The target is a pentapeptide repeat-containing protein from Cyanophyceae, or possibly one domain of it: MNSQEVVTLYQAGKRNFSQADLPKVKLIFVRLNGANFSGANLHMANLRGADLRGVDLRGADLTGANLRNADLTAANLEGANLSHSSLSGANLTRAKLKRANLEKSILTDANLSQTNLKFANLRQSKLIGTILTGAILLGTNLNEASLLGANLTEASLVDTNLHEANLTDATMPNGKVYIEILA

The starting design is a 67-residue minibinder: MEFKSALFELKDGNIFLLPQKRVESLEKDGDIYRAKLKDVRVRIESGILELPIIEFKRDGAVYKILN

In silico complex, binder last:
Amino acid sequence: MNSQEVVTLYQAGKRNFSQADLPKVKLIFVRLNGANFSGANLHMANLRGADLRGVDLRGADLTGANLRNADLTAANLEGANLSHSSLSGANLTRAKLKRANLEKSILTDANLSQTNLKFANLRQSKLIGTILTGAILLGTNLNEASLLGANLTEASLVDTNLHEANLTDATMPNGKVYIEILA
Amino acid sequence: MEFKSALFELKDGNIFLLPQKRVESLEKDGDIYRAKLKDVRVRIESGILELPIIEFKRDGAVYKILN
């Protein structure tokens, strides 16, 4: 299945693309909101600027995908593999990311407000300027992540792994700016 | 002693990351944890605060220091 087939079928009313084999597919600025891509192979797919509101991506392979500026509002990404992906500027408001793998992903300026990130892996990710307002980060791995300038207002961080995380200029859950332990 | 590096809130609301390696010992008495710390100092509005010992509860978004 290629990109033109996906778009044509979606426009004709097809919503079930579960398990589709779509490596490196180019779906730039396409409308796919509400579609089911659960378990799909989207390895290195180009989804830049795509409308993916409310899509089902549970267990999908999005390794190395380009999701820059995509609208993933309320998407279900539980258990998805997003390692090495670019999500810069993406809207992930209210997305479900429980147990998702986001290792070494780029989330610079992404909106993760009200996300469920329980037990997600964000090791070595770039969360620079990322909005995490109200995010649930229970059991989330942020080892070696950059949270430079991130907004964690009202985020839940109990049992979150922040070993070697960079929190410079980040807004803490209580609204105060993070302070460093002196050398 | 099962916490990794974690965020701690001072009584004035300032929040810092406490690396696990700076914790020399950890005791639990009821719901209160007491930790002896190694070389933990933070800059706050009133100056430099040294934290040789902290008491905290493990409830909430960050661990609140009680002493």

The site lies in loops at the target's C-terminal end. All target residues named here are numbered 157 or above; lower numbers belong to the binder. Initially, binder strands 2 and 5 form backbone hydrogen bonds with target I179 and L182, while binder L7, I15 and L17 cover a hydrophobic patch made of L162, L167, M172 and Y178. All structures and outcomes are computed, with no affinity measurements behind them. Each variant is made from and compared with the current lead, which begins as the starting design.

What does G13D do in strand 2? It is predicted to diminish binding. The backbone hydrogen bond to target N174 survives, and the new aspartate reaches K176, so the contacts do not explain the loss. Glycine may allow a backbone shape that aspartate adopts less easily.

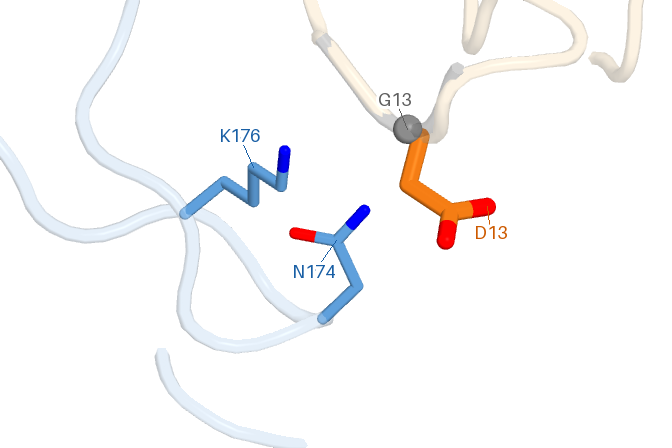
G13D near target N174 and K176, with the old side chain in gray, the new one in orange and target residues in blue. Only one of the repeated predictions is pictured each time, with dashes for its possible hydrogen bonds; a bond that most other predictions lack is treated as absent in the text.

How does F16N, further along that strand, fare? Predicted affinity is far lower. The phenylalanine rests against target I179 and I181, but with asparagine the binder cannot be placed reliably. A small amide is probably a poor substitute for a broad ring against these hydrocarbon side chains.

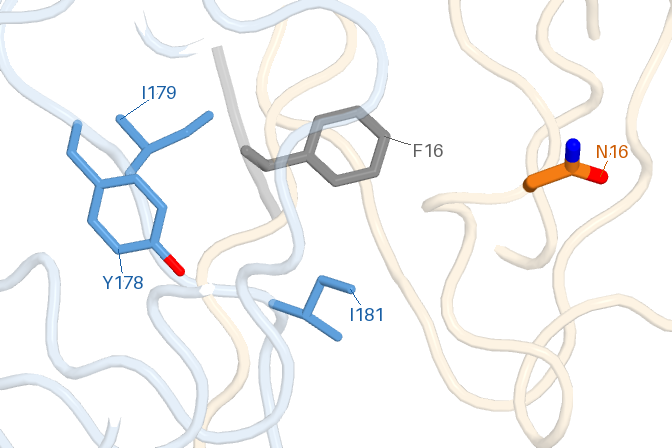
F16N, overlaid on the earlier design's pose, with target Y178, I179 and I181.

What follows from reversing a charge in strand 5 with R41E? The variant is expected to be a much weaker binder. Glutamate keeps the backbone pairing with target L182 but loses arginine's packing there and its hydrogen bond to the A183 backbone. L17 gains a backbone bond to Y178, while the L7–Y178 and L17–L162 contacts disappear. Since A183 ends the target chain as shown, its terminal carboxylate may also repel glutamate.

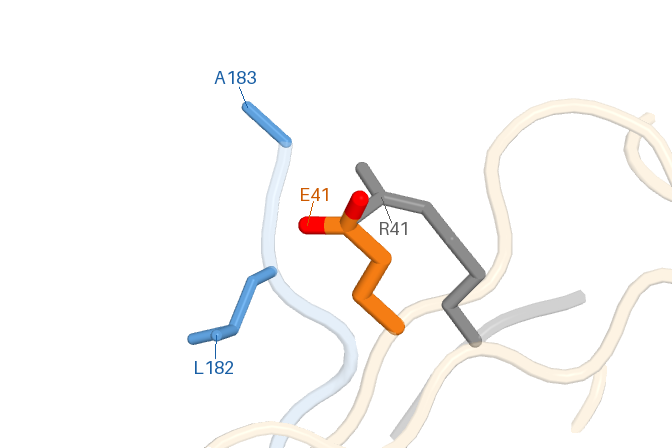
R41E beside target L182 and A183.

What about R41A together with the loop change A61R? The pair is inferior by the score. Alanine likewise retains only the backbone pairing with L182. Position 61 gives up its contact with target P173, and L7 loses Y178. The milder drop than with R41E fits an extra penalty for negative charge, though the second change clouds that comparison.

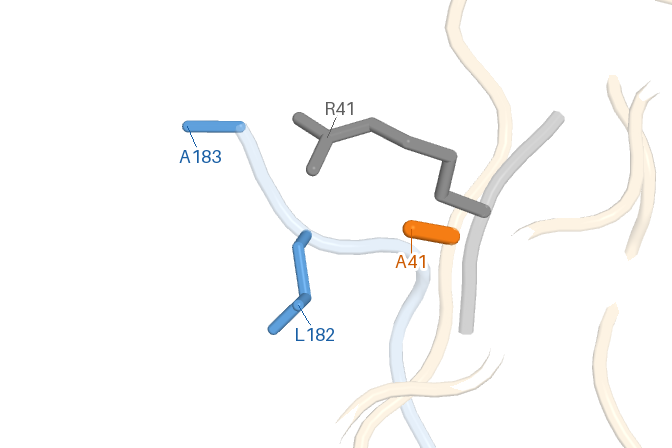
R41A beside target L182 and A183.

How do L7K in strand 1 and V40R in a loop affect the design? Together they are predicted to be highly deleterious. L7 lies against target L162, M172 and Y178, and V40 against I181; the variant has no dependable bound arrangement. Both changes put a charge on hydrophobic surface, where shedding water is costly, so either could be responsible.

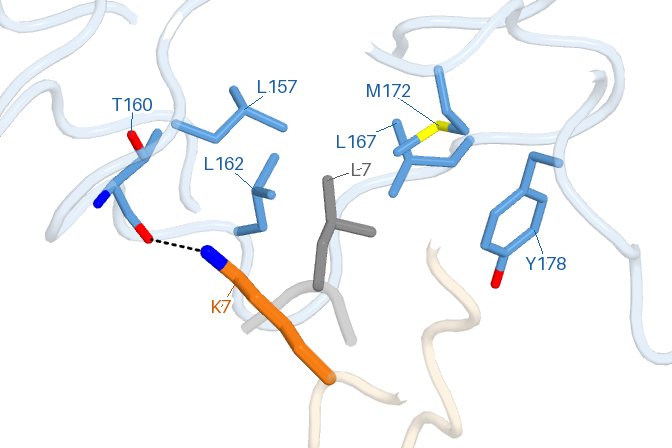
L7K among target L157, T160, L162, L167, M172 and Y178.

What is the effect of L17F in strand 2? Predicted affinity is lower. Leucine touches target L162, L167 and Y178, whereas phenylalanine misses L167, and L7 also loses Y178. The flat, rigid ring seems to fit this patch less well, although it is just as hydrophobic in character.

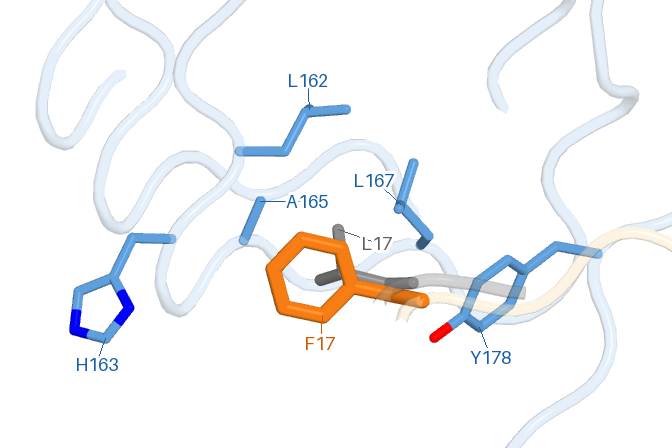
L17F with target L162, H163, A165, L167 and Y178.

And if L17F is combined with E9D in strand 1? This variant is far inferior by the score. E9 only grazes target N174 in the current lead, yet the modelled placement now becomes uncertain. Because L17F alone costs less, E9D appears to add harm in this background, for reasons its slight contact does not reveal.

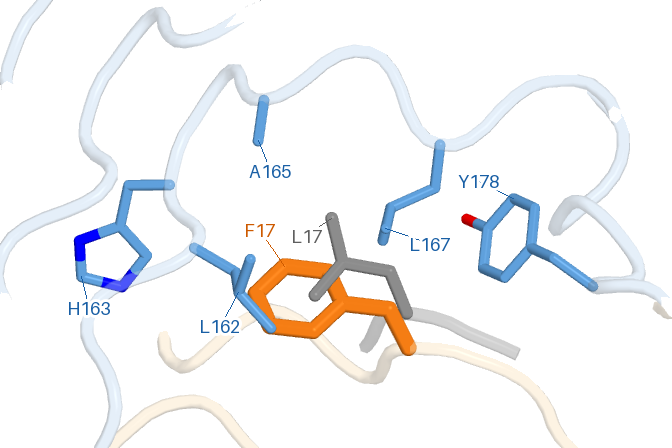
L17F in the variant that also carries E9D, with target L162, H163, A165, L167 and Y178.

What does V42L do in strand 5? It is predicted to boost binding. Leucine meets the same target residues as valine, I179 and I181, and neighboring R43 now lies against L182. The longer side chain may fill the space beside the isoleucines more fully. This variant becomes the current lead.

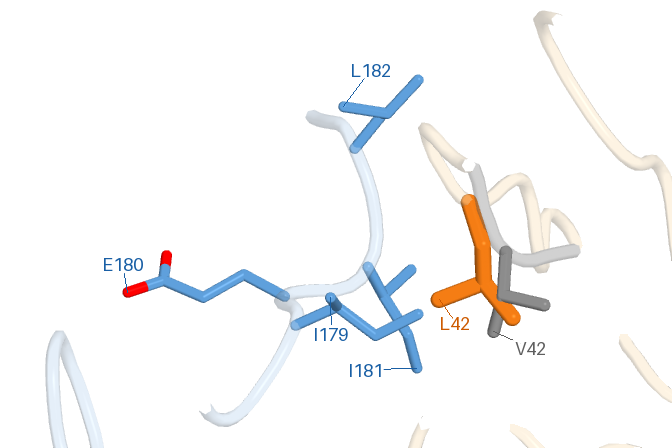
V42L with target I179, E180, I181 and L182.

How does I15V in strand 2 work out alongside the loop change V40F? Predicted affinity falls sharply. The shorter valine keeps target M172 and the backbone bond with I179 but no longer reaches N174. Phenylalanine still touches I181, where P19 gains contact and R22 loses it, and L17 adds a backbone bond to Y178. Lost reach at 15 or excess bulk at 40 could explain the result.

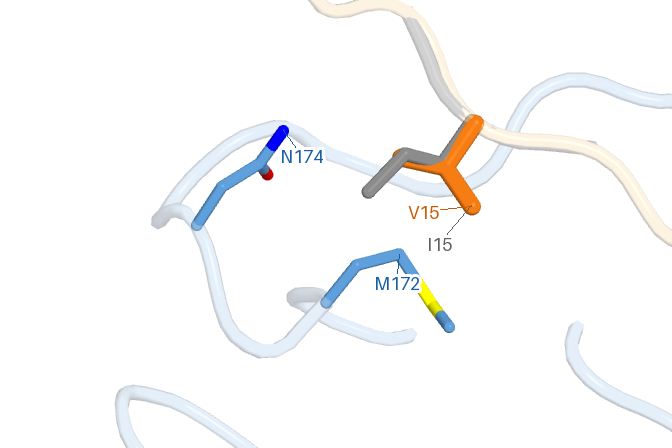
I15V with target M172 and N174.

What happens with the isomer swap L17I? The variant is expected to be a weaker binder. In the current lead, L17 contacts target L167 and Y178; isoleucine keeps both and adds a backbone hydrogen bond to Y178. The contacts therefore leave the drop unexplained. Taken with L17F, it suggests that leucine's particular shape matters here.

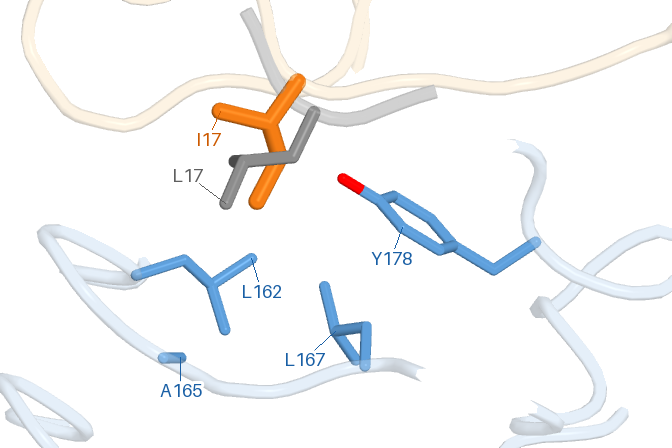
L17I with target L162, A165, L167 and Y178.

What comes of pairing the loop change K4E with E9Q? Predicted affinity is higher. K4 has no lasting contact with the target, but E4 settles against H163, as does S5. Q9 only grazes N174, like the glutamate before it. L17 gains the backbone bond to Y178, and R22 loses I181. Glutamate may suit the histidine better than lysine does, but neither change is tested alone. Both are carried into the current lead.

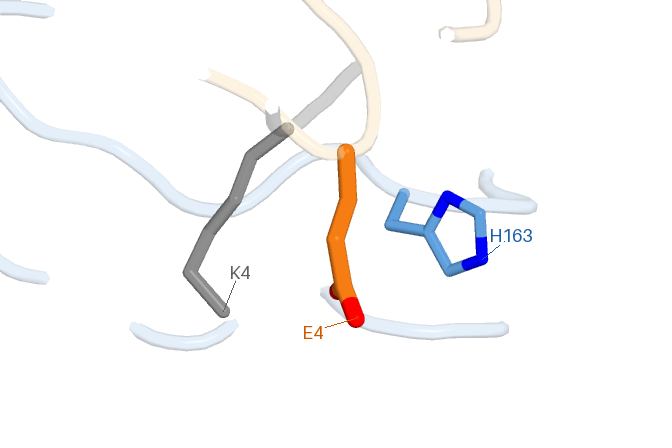
K4E beside target H163.

How does strand 2 respond to F16G with L18I? The pair is predicted to diminish binding greatly. F16 covers target I179 and I181, while L18 merely brushes I181; after the changes, no trustworthy complex emerges. Glycine removes the ring and makes the strand more flexible. That agrees with F16N, although L18I may contribute too.

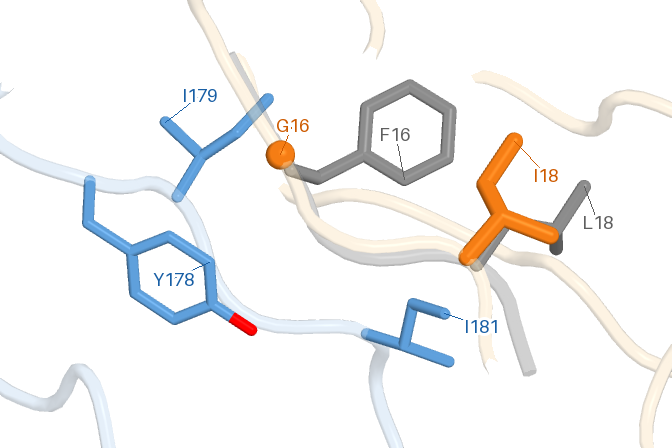
F16G and L18I with target Y178, I179 and I181.

What does S25E do in strand 3? It is predicted to be roughly neutral. Neither serine nor glutamate holds a contact with the target, which probably explains why the charge is tolerated. R22 regains I181 without evident benefit, and the current lead stays as it is.

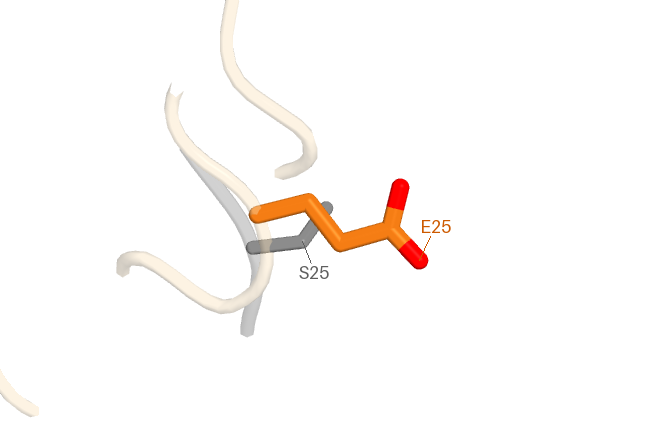
S25E, with no target residue close enough to be drawn.

What is the result of R41Y with R43Y in strand 5? The variant is expected to be a far weaker binder. Both tyrosines still lie against target L182, and the backbone pairing holds, but the hydrogen bond from 41 to A183 is gone. L7 gains L157, while L17 loses its bond to Y178. Every replacement of R41 loses the A183 bond, suggesting that packing alone is insufficient, though R43Y may share the cost.

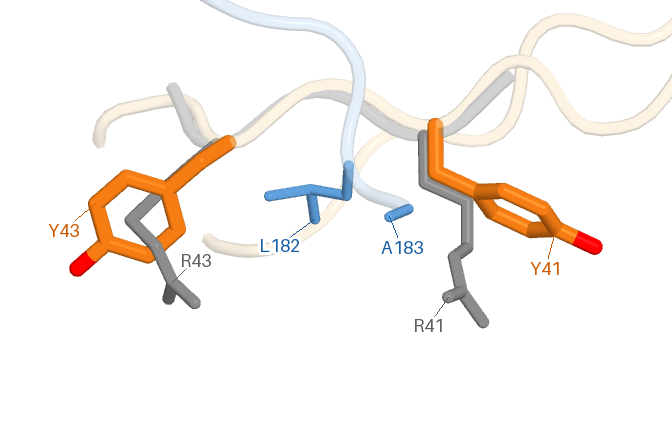
R41Y and R43Y beside target L182 and A183.

How does L42D, in the same strand, compare? It is predicted to be severely deleterious. Leucine sits against target I179 and I181, whereas aspartate leaves the binder without a well-defined position. A carboxylate is costly to bury against isoleucines, so the preference for leucine over valine, and for both over aspartate, points to hydrophobic filling.

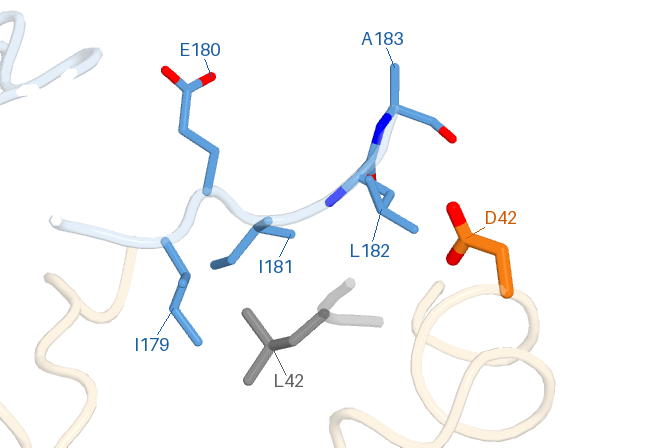
L42D, overlaid on the earlier design's pose, with target I179, E180, I181, L182 and A183.

What about I53T in strand 7? Predicted affinity is about the same. Neither residue engages the target consistently, and threonine preserves the branched shape that suits a strand. The change is not kept.

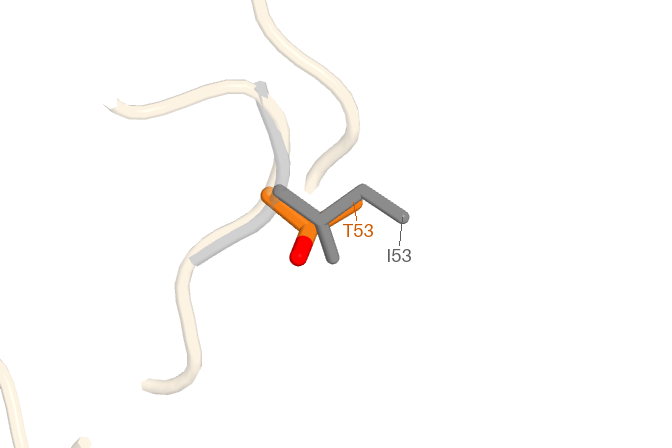
I53T, with no target residue near enough to be shown.

The best design overall carries K4E, E9Q and V42L, and is expected to be a much stronger binder than the starting design: MEFESALFQLKDGNIFLLPQKRVESLEKDGDIYRAKLKDVRLRIESGILELPIIEFKRDGAVYKILN

Its interface is modelled with confidence. It also includes a hydrogen bond from S5 to target H163 and a salt bridge from R58 to D159, and A61 now lies against L157 and V158.

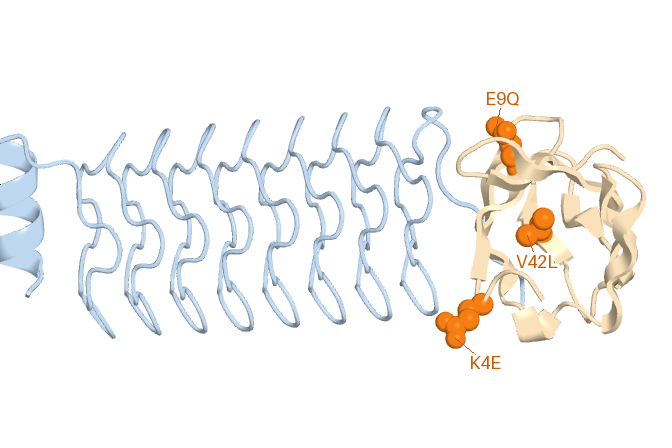
The whole final complex, with the target in pale blue, the binder in pale orange and side chains that differ from the start as orange spheres.

For this target, the predictions favor backbone pairing with I179 and L182, flanked by well-fitted hydrophobic side chains. Against target I179 and I181, they favor phenylalanine at binder position 16 and leucine at 42. Against the L162, L167, M172 and Y178 patch, they favor leucine at 17 over phenylalanine or isoleucine. L7, I15 and V40 look worth keeping, although they are changed only in pairs. At the edges, the preferred residues are arginine at 41, which reaches both L182 and the A183 backbone, glycine at 13, and glutamate at 4 near H163 in combination with glutamine at 9.

The predictions argue against small polar or charged residues on the hydrophobic surfaces, an acid at 13 or 41, and reliance on an added contact as proof of a better fit. Positions 25 and 53, away from the interface, tolerate the polar changes tried without any predicted gain.